# Shaping a minibinder against an acyl carrier protein

How does a binder hold on to a surface that is both oily and acidic? Nonpolar side chains gain from being covered, but carboxylates resist losing their water unless they receive a hydrogen bond or an opposite charge in return. That is the problem posed by this acyl carrier protein from the PVC group of bacteria. Every binding effect and structure described here is computed, not measured.

Target sequence: MTEEKLESRLKKMVVRRLFMKIDPDSIDAGKSLVDDYGVDSVSLLELVVGLEEEFGIKVEDQEFDVNNFRTIEALAEFVRSKQQPS

Starting minibinder, 91 residues: SPPMSREDLERFIRAVLKLLAELESDELIERLADFLLQFVERKRIDADEVEEVLEELAEELAEEYGGEEFRRKFEVFMREFRERRRRRAAQ

A model of the two together, with the target as the first chain:
Amino acid sequence: MTEEKLESRLKKMVVRRLFMKIDPDSIDAGKSLVDDYGVDSVSLLELVVGLEEEFGIKVEDQEFDVNNFRTIEALAEFVRSKQQPS
Amino acid sequence: SPPMSREDLERFIRAVLKLLAELESDELIERLADFLLQFVERKRIDADEVEEVLEELAEELAEEYGGEEFRRKFEVFMREFRERRRRRAAQ
């Protein structure tokens, strides 16, 4: 899946799971979901659950640090790393 | 979606407890408890098993996650989780 398609899919997931009142396409993939879009730490956990459910990946406890999931770019990088390990 | 194994439950609960250790407000701790209860109900996991795993892993991890302060956060979390369970069972 291309980076652009993956980021678009992740923006839609974020808006849907967090019940945000914004157009998913308006999300800047490099901006902080916490600082720029008001997402809190518990909401970031809901997004991690969303990654596992929608992409069929497992987030290991040593990989779990919600600060690593603060941007759409970070979510996309994590998904790619779990689908194509090098 | 595939059923959650005991191993997957333990992995997920370790992640929840790691987040709990980082939360700075009782409001967020209580929201995390509500989140976990909703997750448990959505996935149809035995909530008694969830409480057992929470207690076991919290004891295992407490010193790593700040000792007394983590135990305080865990007490707030468990009180809210159990209270919400009790209310839903009474409906």

The binder begins with two helices against the target. Helix 1 sets Phe12, Ala15 and Leu19 on the target's Val49, Phe64 and Leu45, respectively. Helix 2 covers the target's Leu45 and Val49 with Phe35 and Phe39. Around them, the binder's Arg11, Arg31 and Lys43 form salt bridges with the target's Glu52, Asp40 and Glu53.

Each candidate is made from, and compared with, the best design so far, called the template.

## L19Y and F35Y

When L19Y and F35Y are applied, binding should weaken. The binder's Leu19 lies against the target's Ser41 and Leu45, and its Phe35 against Leu45 and Glu46. With both tyrosines, no reliable bound arrangement emerges. Each adds a hydroxyl that may be costly to bury, but their effects cannot be separated here. The template stays.

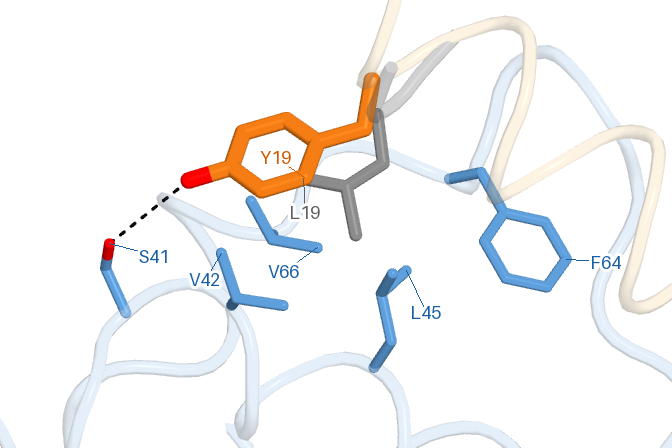
L19Y near the target's Ser41, Leu45 and Phe64, with the old side chain gray, the new one orange and target residues blue. Each close-up shows one of several predicted models, with close polar atoms joined by dashes; the description keeps to bonds found in a majority of the models.

## F12M

The takeaway for F12M is that predicted binding improves. Position 12 in helix 1 trades contact with the target's Val49 for contact with Phe64. The binder's Phe35 now reaches Val49, and its Arg31 gains a hydrogen bond to the target's Ser43. A flexible methionine may let the helices settle more comfortably than a rigid ring does. This candidate becomes the template.

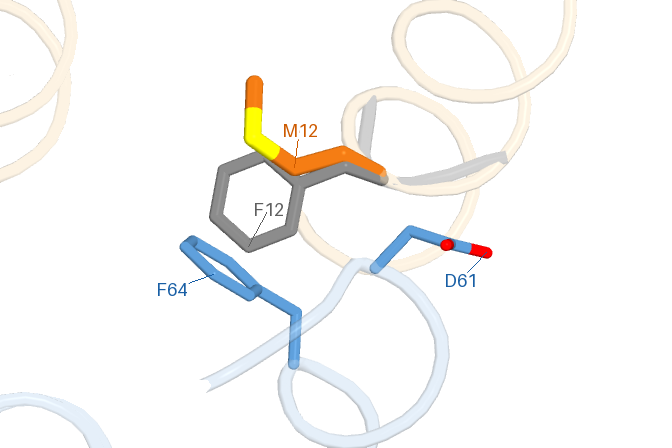
F12M near the target's Asp61 and Phe64, with the old binder laid onto the new pose.

## L19I

Against the template, L19I is predicted to be about equivalent. The binder's leucine touches the target's Ser41, whereas isoleucine touches Leu45. The two side chains are equal in size and similarly nonpolar, so this looks like an even exchange. Leucine is retained.

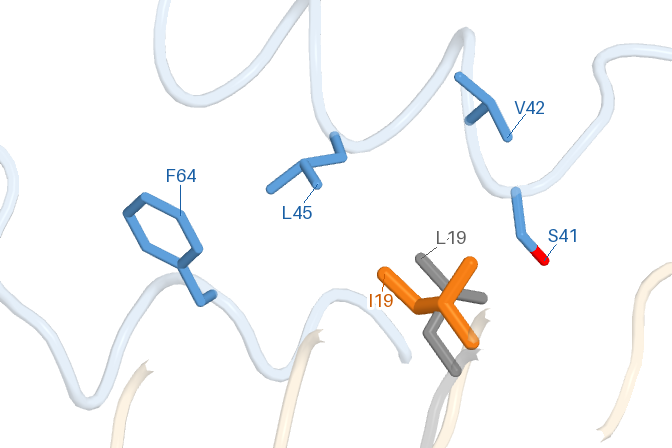
L19I beside the target's Ser41, Val42, Leu45 and Phe64.

## L19V and R31E

The predicted effect of L19V with R31E is strongly detrimental, and the binder's placement becomes uncertain. In the template, Arg31 of helix 2 forms salt bridges with the target's Asp40 and Glu46 and hydrogen-bonds to Ser43. Glutamate would face those acids with a like charge. Repulsion is a plausible cause, though the shorter Val19 may contribute. Neither mutation is kept.

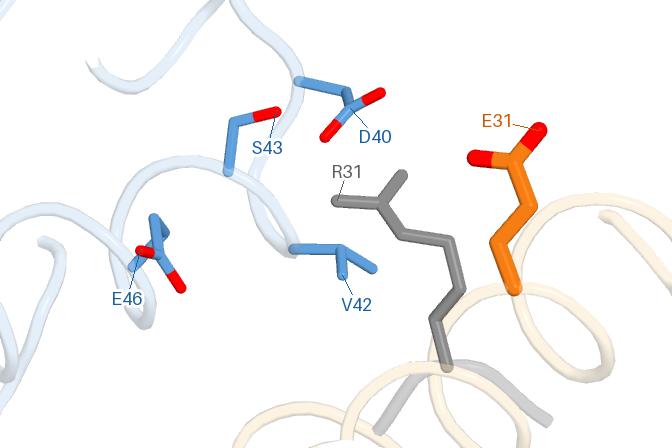
R31E beside the target's Asp40, Val42, Ser43 and Glu46.

## M12L and F35R

With M12L and F35R applied, binding should weaken sharply. The binder's Met12 rests on the target's Phe64, and its Phe35 spans Leu45, Glu46 and Val49; the candidate has no dependable pose. Arginine could in principle pair with Glu46, but it would also bring charge onto a nonpolar patch. That is a likely liability, although Leu12 is not tested separately. The template is unchanged.

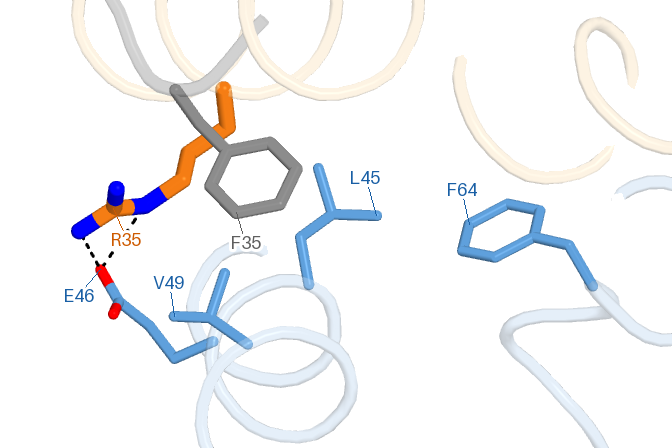
F35R near the target's Leu45, Glu46, Val49 and Phe64.

## L19Y

For L19Y alone, the takeaway is that predicted binding deteriorates greatly. Where the binder's leucine sits against the target's Ser41, tyrosine yields no trustworthy complex. This single mutation is enough to do the damage, suggesting that the space cannot accommodate a rigid ring, its hydroxyl, or both. Leu19 stays.

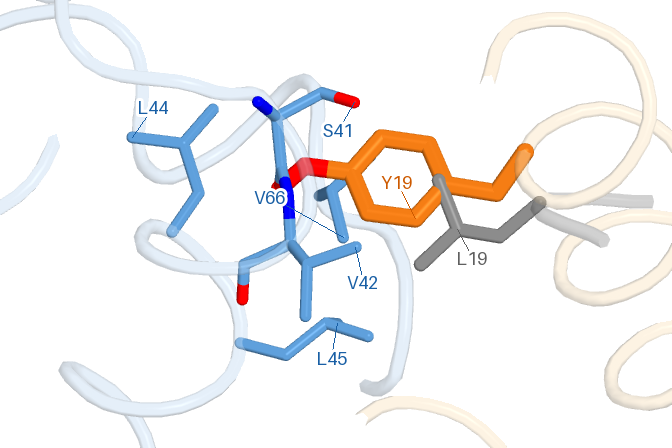
L19Y among the target's Ser41, Val42, Leu44, Leu45 and Val66.

## I45G and V76I

Set against the template, I45G with V76I is predicted to bind better. Binder position 45 is in a loop and position 76 in helix 4, and neither touches the target consistently before or after. The binder's Arg11 gains contact with the target's Phe64, but also approaches the like-charged Lys58. These contacts do not explain the gain, which may arise within the binder's own fold. Both mutations are carried forward.

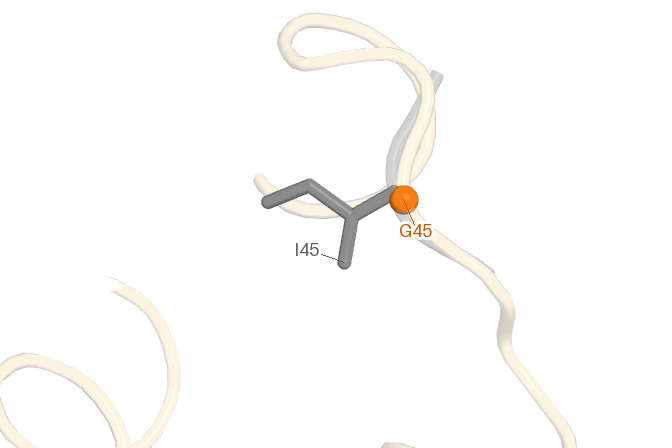
I45G, with the old binder laid onto the new pose and no target residue close enough to draw.

## F35W

The modelled effect of F35W is favorable. In this template, the binder's phenylalanine contacts the target's Leu45 and Glu46. Tryptophan keeps these, extends to Val42 and Val49, and hydrogen-bonds to Glu46. Indole seems well suited to this mixed surface, since its broad face covers nonpolar side chains while its NH can serve the acid. The gain comes despite a lost salt bridge between the binder's Arg42 and the target's Glu53. Trp35 joins the template.

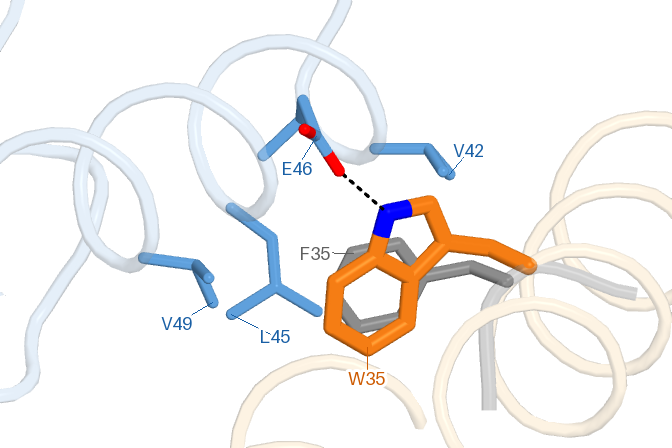
F35W against the target's Val42, Leu45, Glu46 and Val49.

## L19I on the Trp35 template

When L19I is applied to this template, binding should weaken. Position 19 moves from the target's Ser41 to Leu45 and Val66. The binder's Glu22 loses a hydrogen bond to the target's Asn67, though it also escapes the like charge of Asp65. The contacts offer no clear explanation, but the lesson is useful: a mutation that is neutral in one background can cost something in another. It is not adopted.

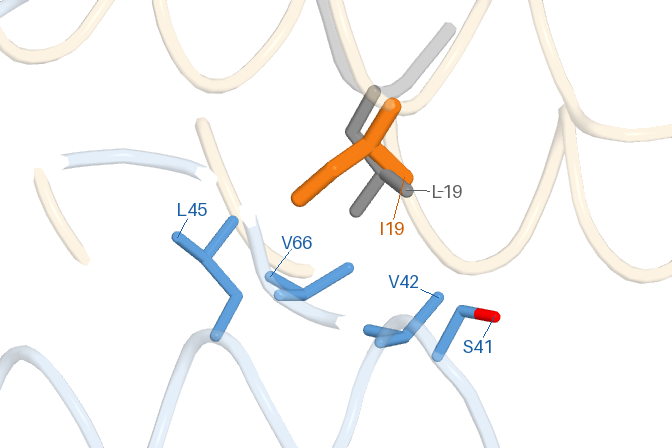
L19I near the target's Ser41, Val42, Leu45 and Val66.

## L19E and R42I

The takeaway for L19E with R42I is a steep fall in predicted binding, with no convincing pose. Glutamate replaces the binder's leucine beside the target's Ser41, bringing charge toward a largely nonpolar patch. Isoleucine removes the salt bridge from the binder's Arg42 to the target's Glu46, along with an unfavorable approach to Arg17. Either mutation could be responsible, and both are dropped.

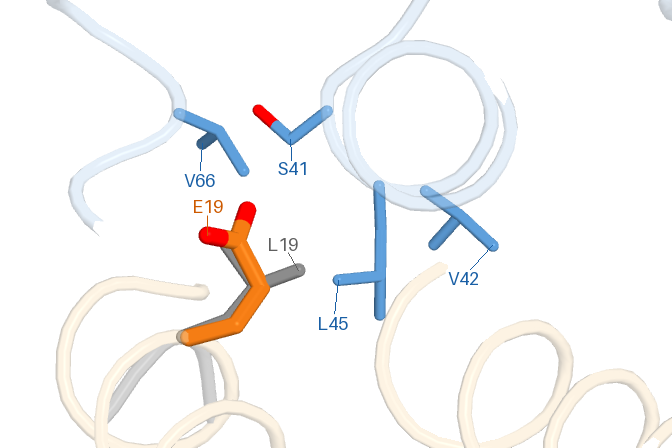
L19E near the target's Ser41, Val42, Leu45 and Val66, with the candidate laid onto the earlier design's pose.

## L32I and R42E

Compared with the template, L32I with R42E is predicted to be far worse. In helix 2, Ile32 keeps leucine's contact with the target's Val42 and adds Leu45. The binder's Glu42, however, makes no lasting contact where arginine paired with the target's Glu46, and its Met12 leaves the target's Phe64. Charge reversal near an acid is the likelier culprit, though it is not isolated. The template stands.

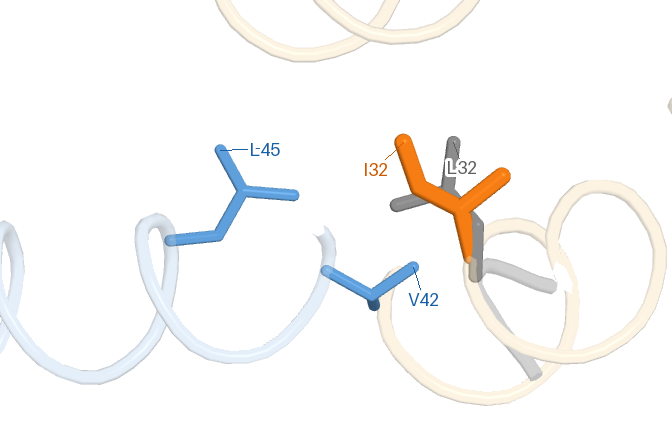
L32I beside the target's Val42 and Leu45.

## R11N and L19V

The expected effect of R11N with L19V is detrimental. In helix 1, Asn11 hydrogen-bonds to the backbone of the target's Val59 and Asp61, but cannot reproduce arginine's salt bridge to Glu52. Val19 exchanges the target's Ser41 for Leu45 and Phe64. The new contacts apparently fail to repay what the longer side chains provide, so neither mutation is kept.

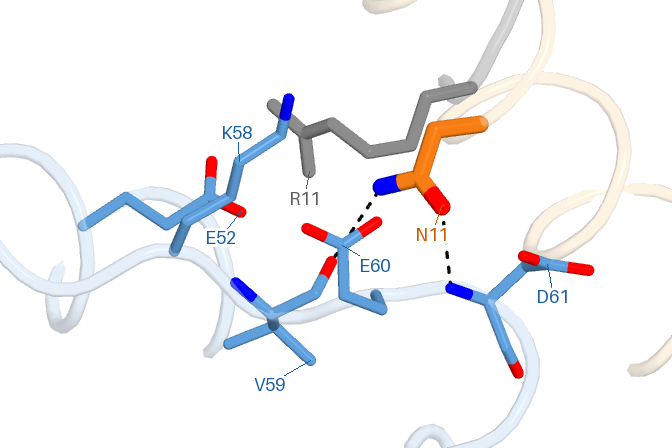
R11N near the target's Glu52, Lys58, Val59, Glu60 and Asp61.

## A15M and L61A

Once A15M and L61A are applied, binding should strengthen. In helix 1, Ala15 touches only the target's Phe64, while methionine also reaches Val48 and Asp61. The binder's Lys18 gains a hydrogen bond to the backbone of that aspartate, and Met12 gives up the target's Phe64. Binder position 61, in helix 3, has no regular target contact with either side chain. Methionine filling spare room is the natural reading, although the mutations arrive together. Both enter the template.

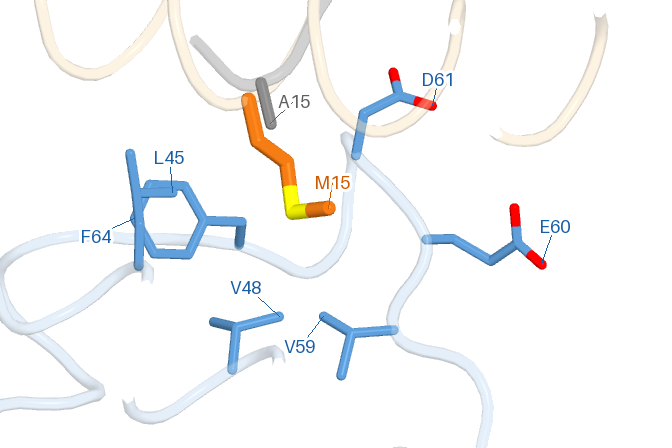
A15M among the target's Leu45, Val48, Asp61 and Phe64.

## M15A and E22L

For M15A with E22L, the takeaway is a large predicted loss of binding. The binder's Ala15 only grazes the target's Leu45, Asp61 and Phe64, and methionine's contact with Val48 disappears. Further along helix 1, Glu22 just brushes the target's Val66, and Leu22 finds no consistent partner. The loss fits the idea that position 15 needs bulk, with Leu22's share unresolved. The template remains.

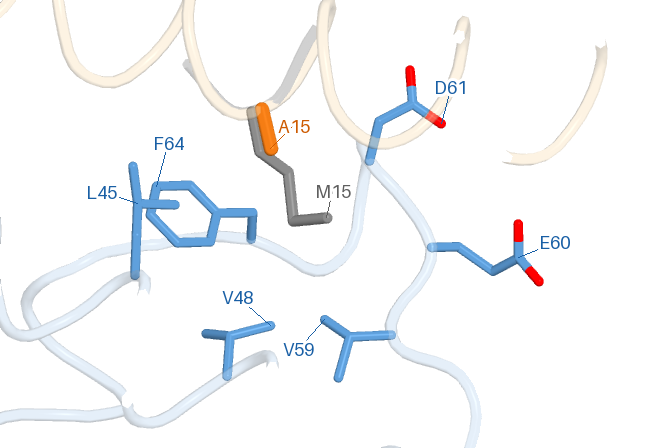
M15A near the target's Leu45, Val48, Asp61 and Phe64.

## L19I and E22L

Relative to the template, L19I with E22L is predicted to be about equivalent. The binder's Ile19 keeps the target's Leu45 and swaps Ser41 for Phe64, while Leu22 now rests on Val66. Leucine at 22 is tolerated here, which points toward M15A as the main problem in the previous candidate. With no clear gain, the template is retained.

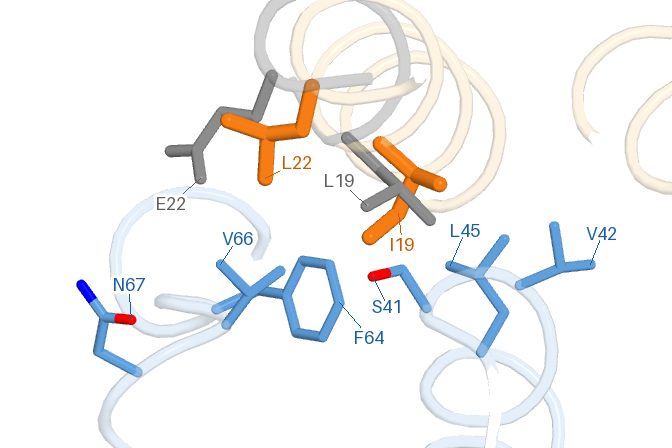
L19I and E22L near the target's Ser41, Leu45, Phe64 and Val66.

## L19M and R31Q

The computed effect of L19M with R31Q is neutral. The binder's Met19 keeps the target's Ser41 and Leu45 and adds Val42, Phe64 and Val66. Its Gln31 loses arginine's salt bridge to the target's Asp40 and only skims Asp40 and Val42. Wider packing may offset the lost charge pair, or both changes may matter little. Neither is carried forward.

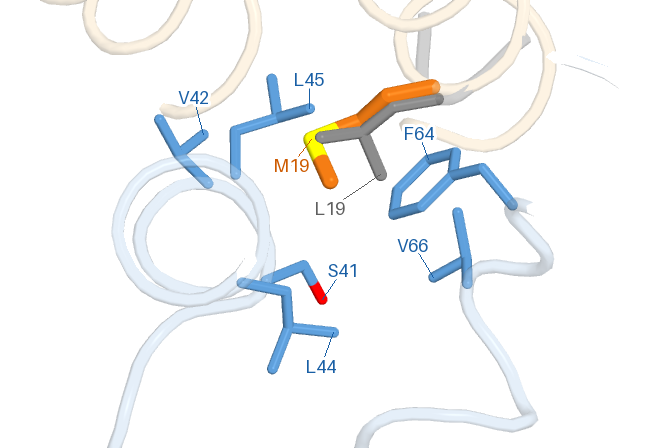
L19M among the target's Ser41, Val42, Leu45, Phe64 and Val66.

## E24D

When E24D is applied, binding should remain about the same. This binder loop position makes no sustained target contact as either glutamate or aspartate, so shortening the side chain while keeping its charge probably changes little. Glu24 stays.

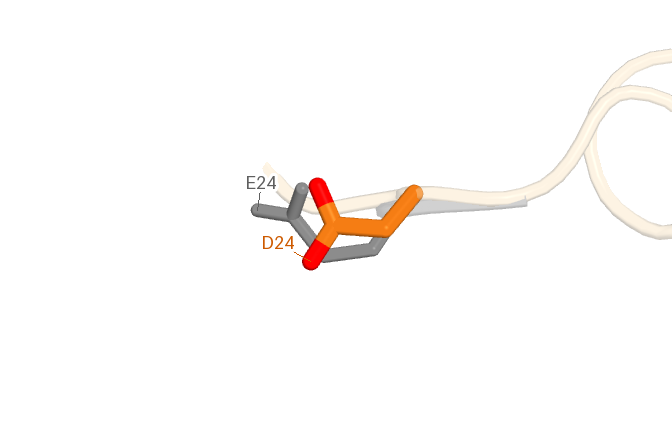
E24D, with no target residue close enough to draw.

## What this target wants from a binder

The best design carries F12M, A15M, F35W, I45G, L61A and V76I. It is predicted to bind far better than the starting design, and its interface is modelled with confidence.

Final sequence: SPPMSREDLERMIRMVLKLLAELESDELIERLADWLLQFVERKRGDADEVEEVLEELAEEAAEEYGGEEFRRKFEIFMREFRERRRRRAAQ

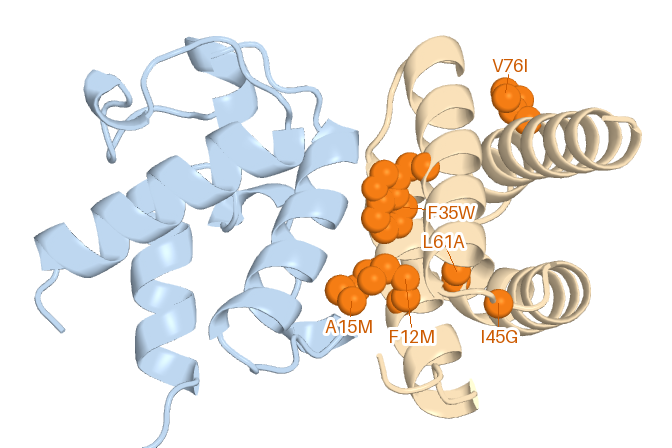
The final complex, with the target pale blue, the binder pale orange and side chains that differ from the start as orange spheres.

The predictions favor a nonpolar center built from helices 1 and 2. Binder position 35 does best with tryptophan, which covers the target's Val42, Leu45 and Val49 while hydrogen-bonding to Glu46; the binder's Leu32 and Phe39 flank it. Position 15 appears to need a long nonpolar side chain, such as methionine, to reach the target's Val48 and Phe64. Position 19 suits leucine, with isoleucine and methionine tolerated in some backgrounds. Methionine is preferred to phenylalanine at 12, although it makes no steady target contact in the final complex.

Around that center, the predictions favor long, positive side chains. The binder's Arg11, Arg31, Arg42 and Lys43 pair with the target's Glu52, Asp40, Glu46 and Glu53, respectively, while its Asp8 meets the target's Lys58.

They argue most directly against tyrosine at binder position 19. On the less certain evidence of paired mutations, they also discourage charge at 19 or 35, acids at 31 or 42, and shortening the side chains at 11 or 15.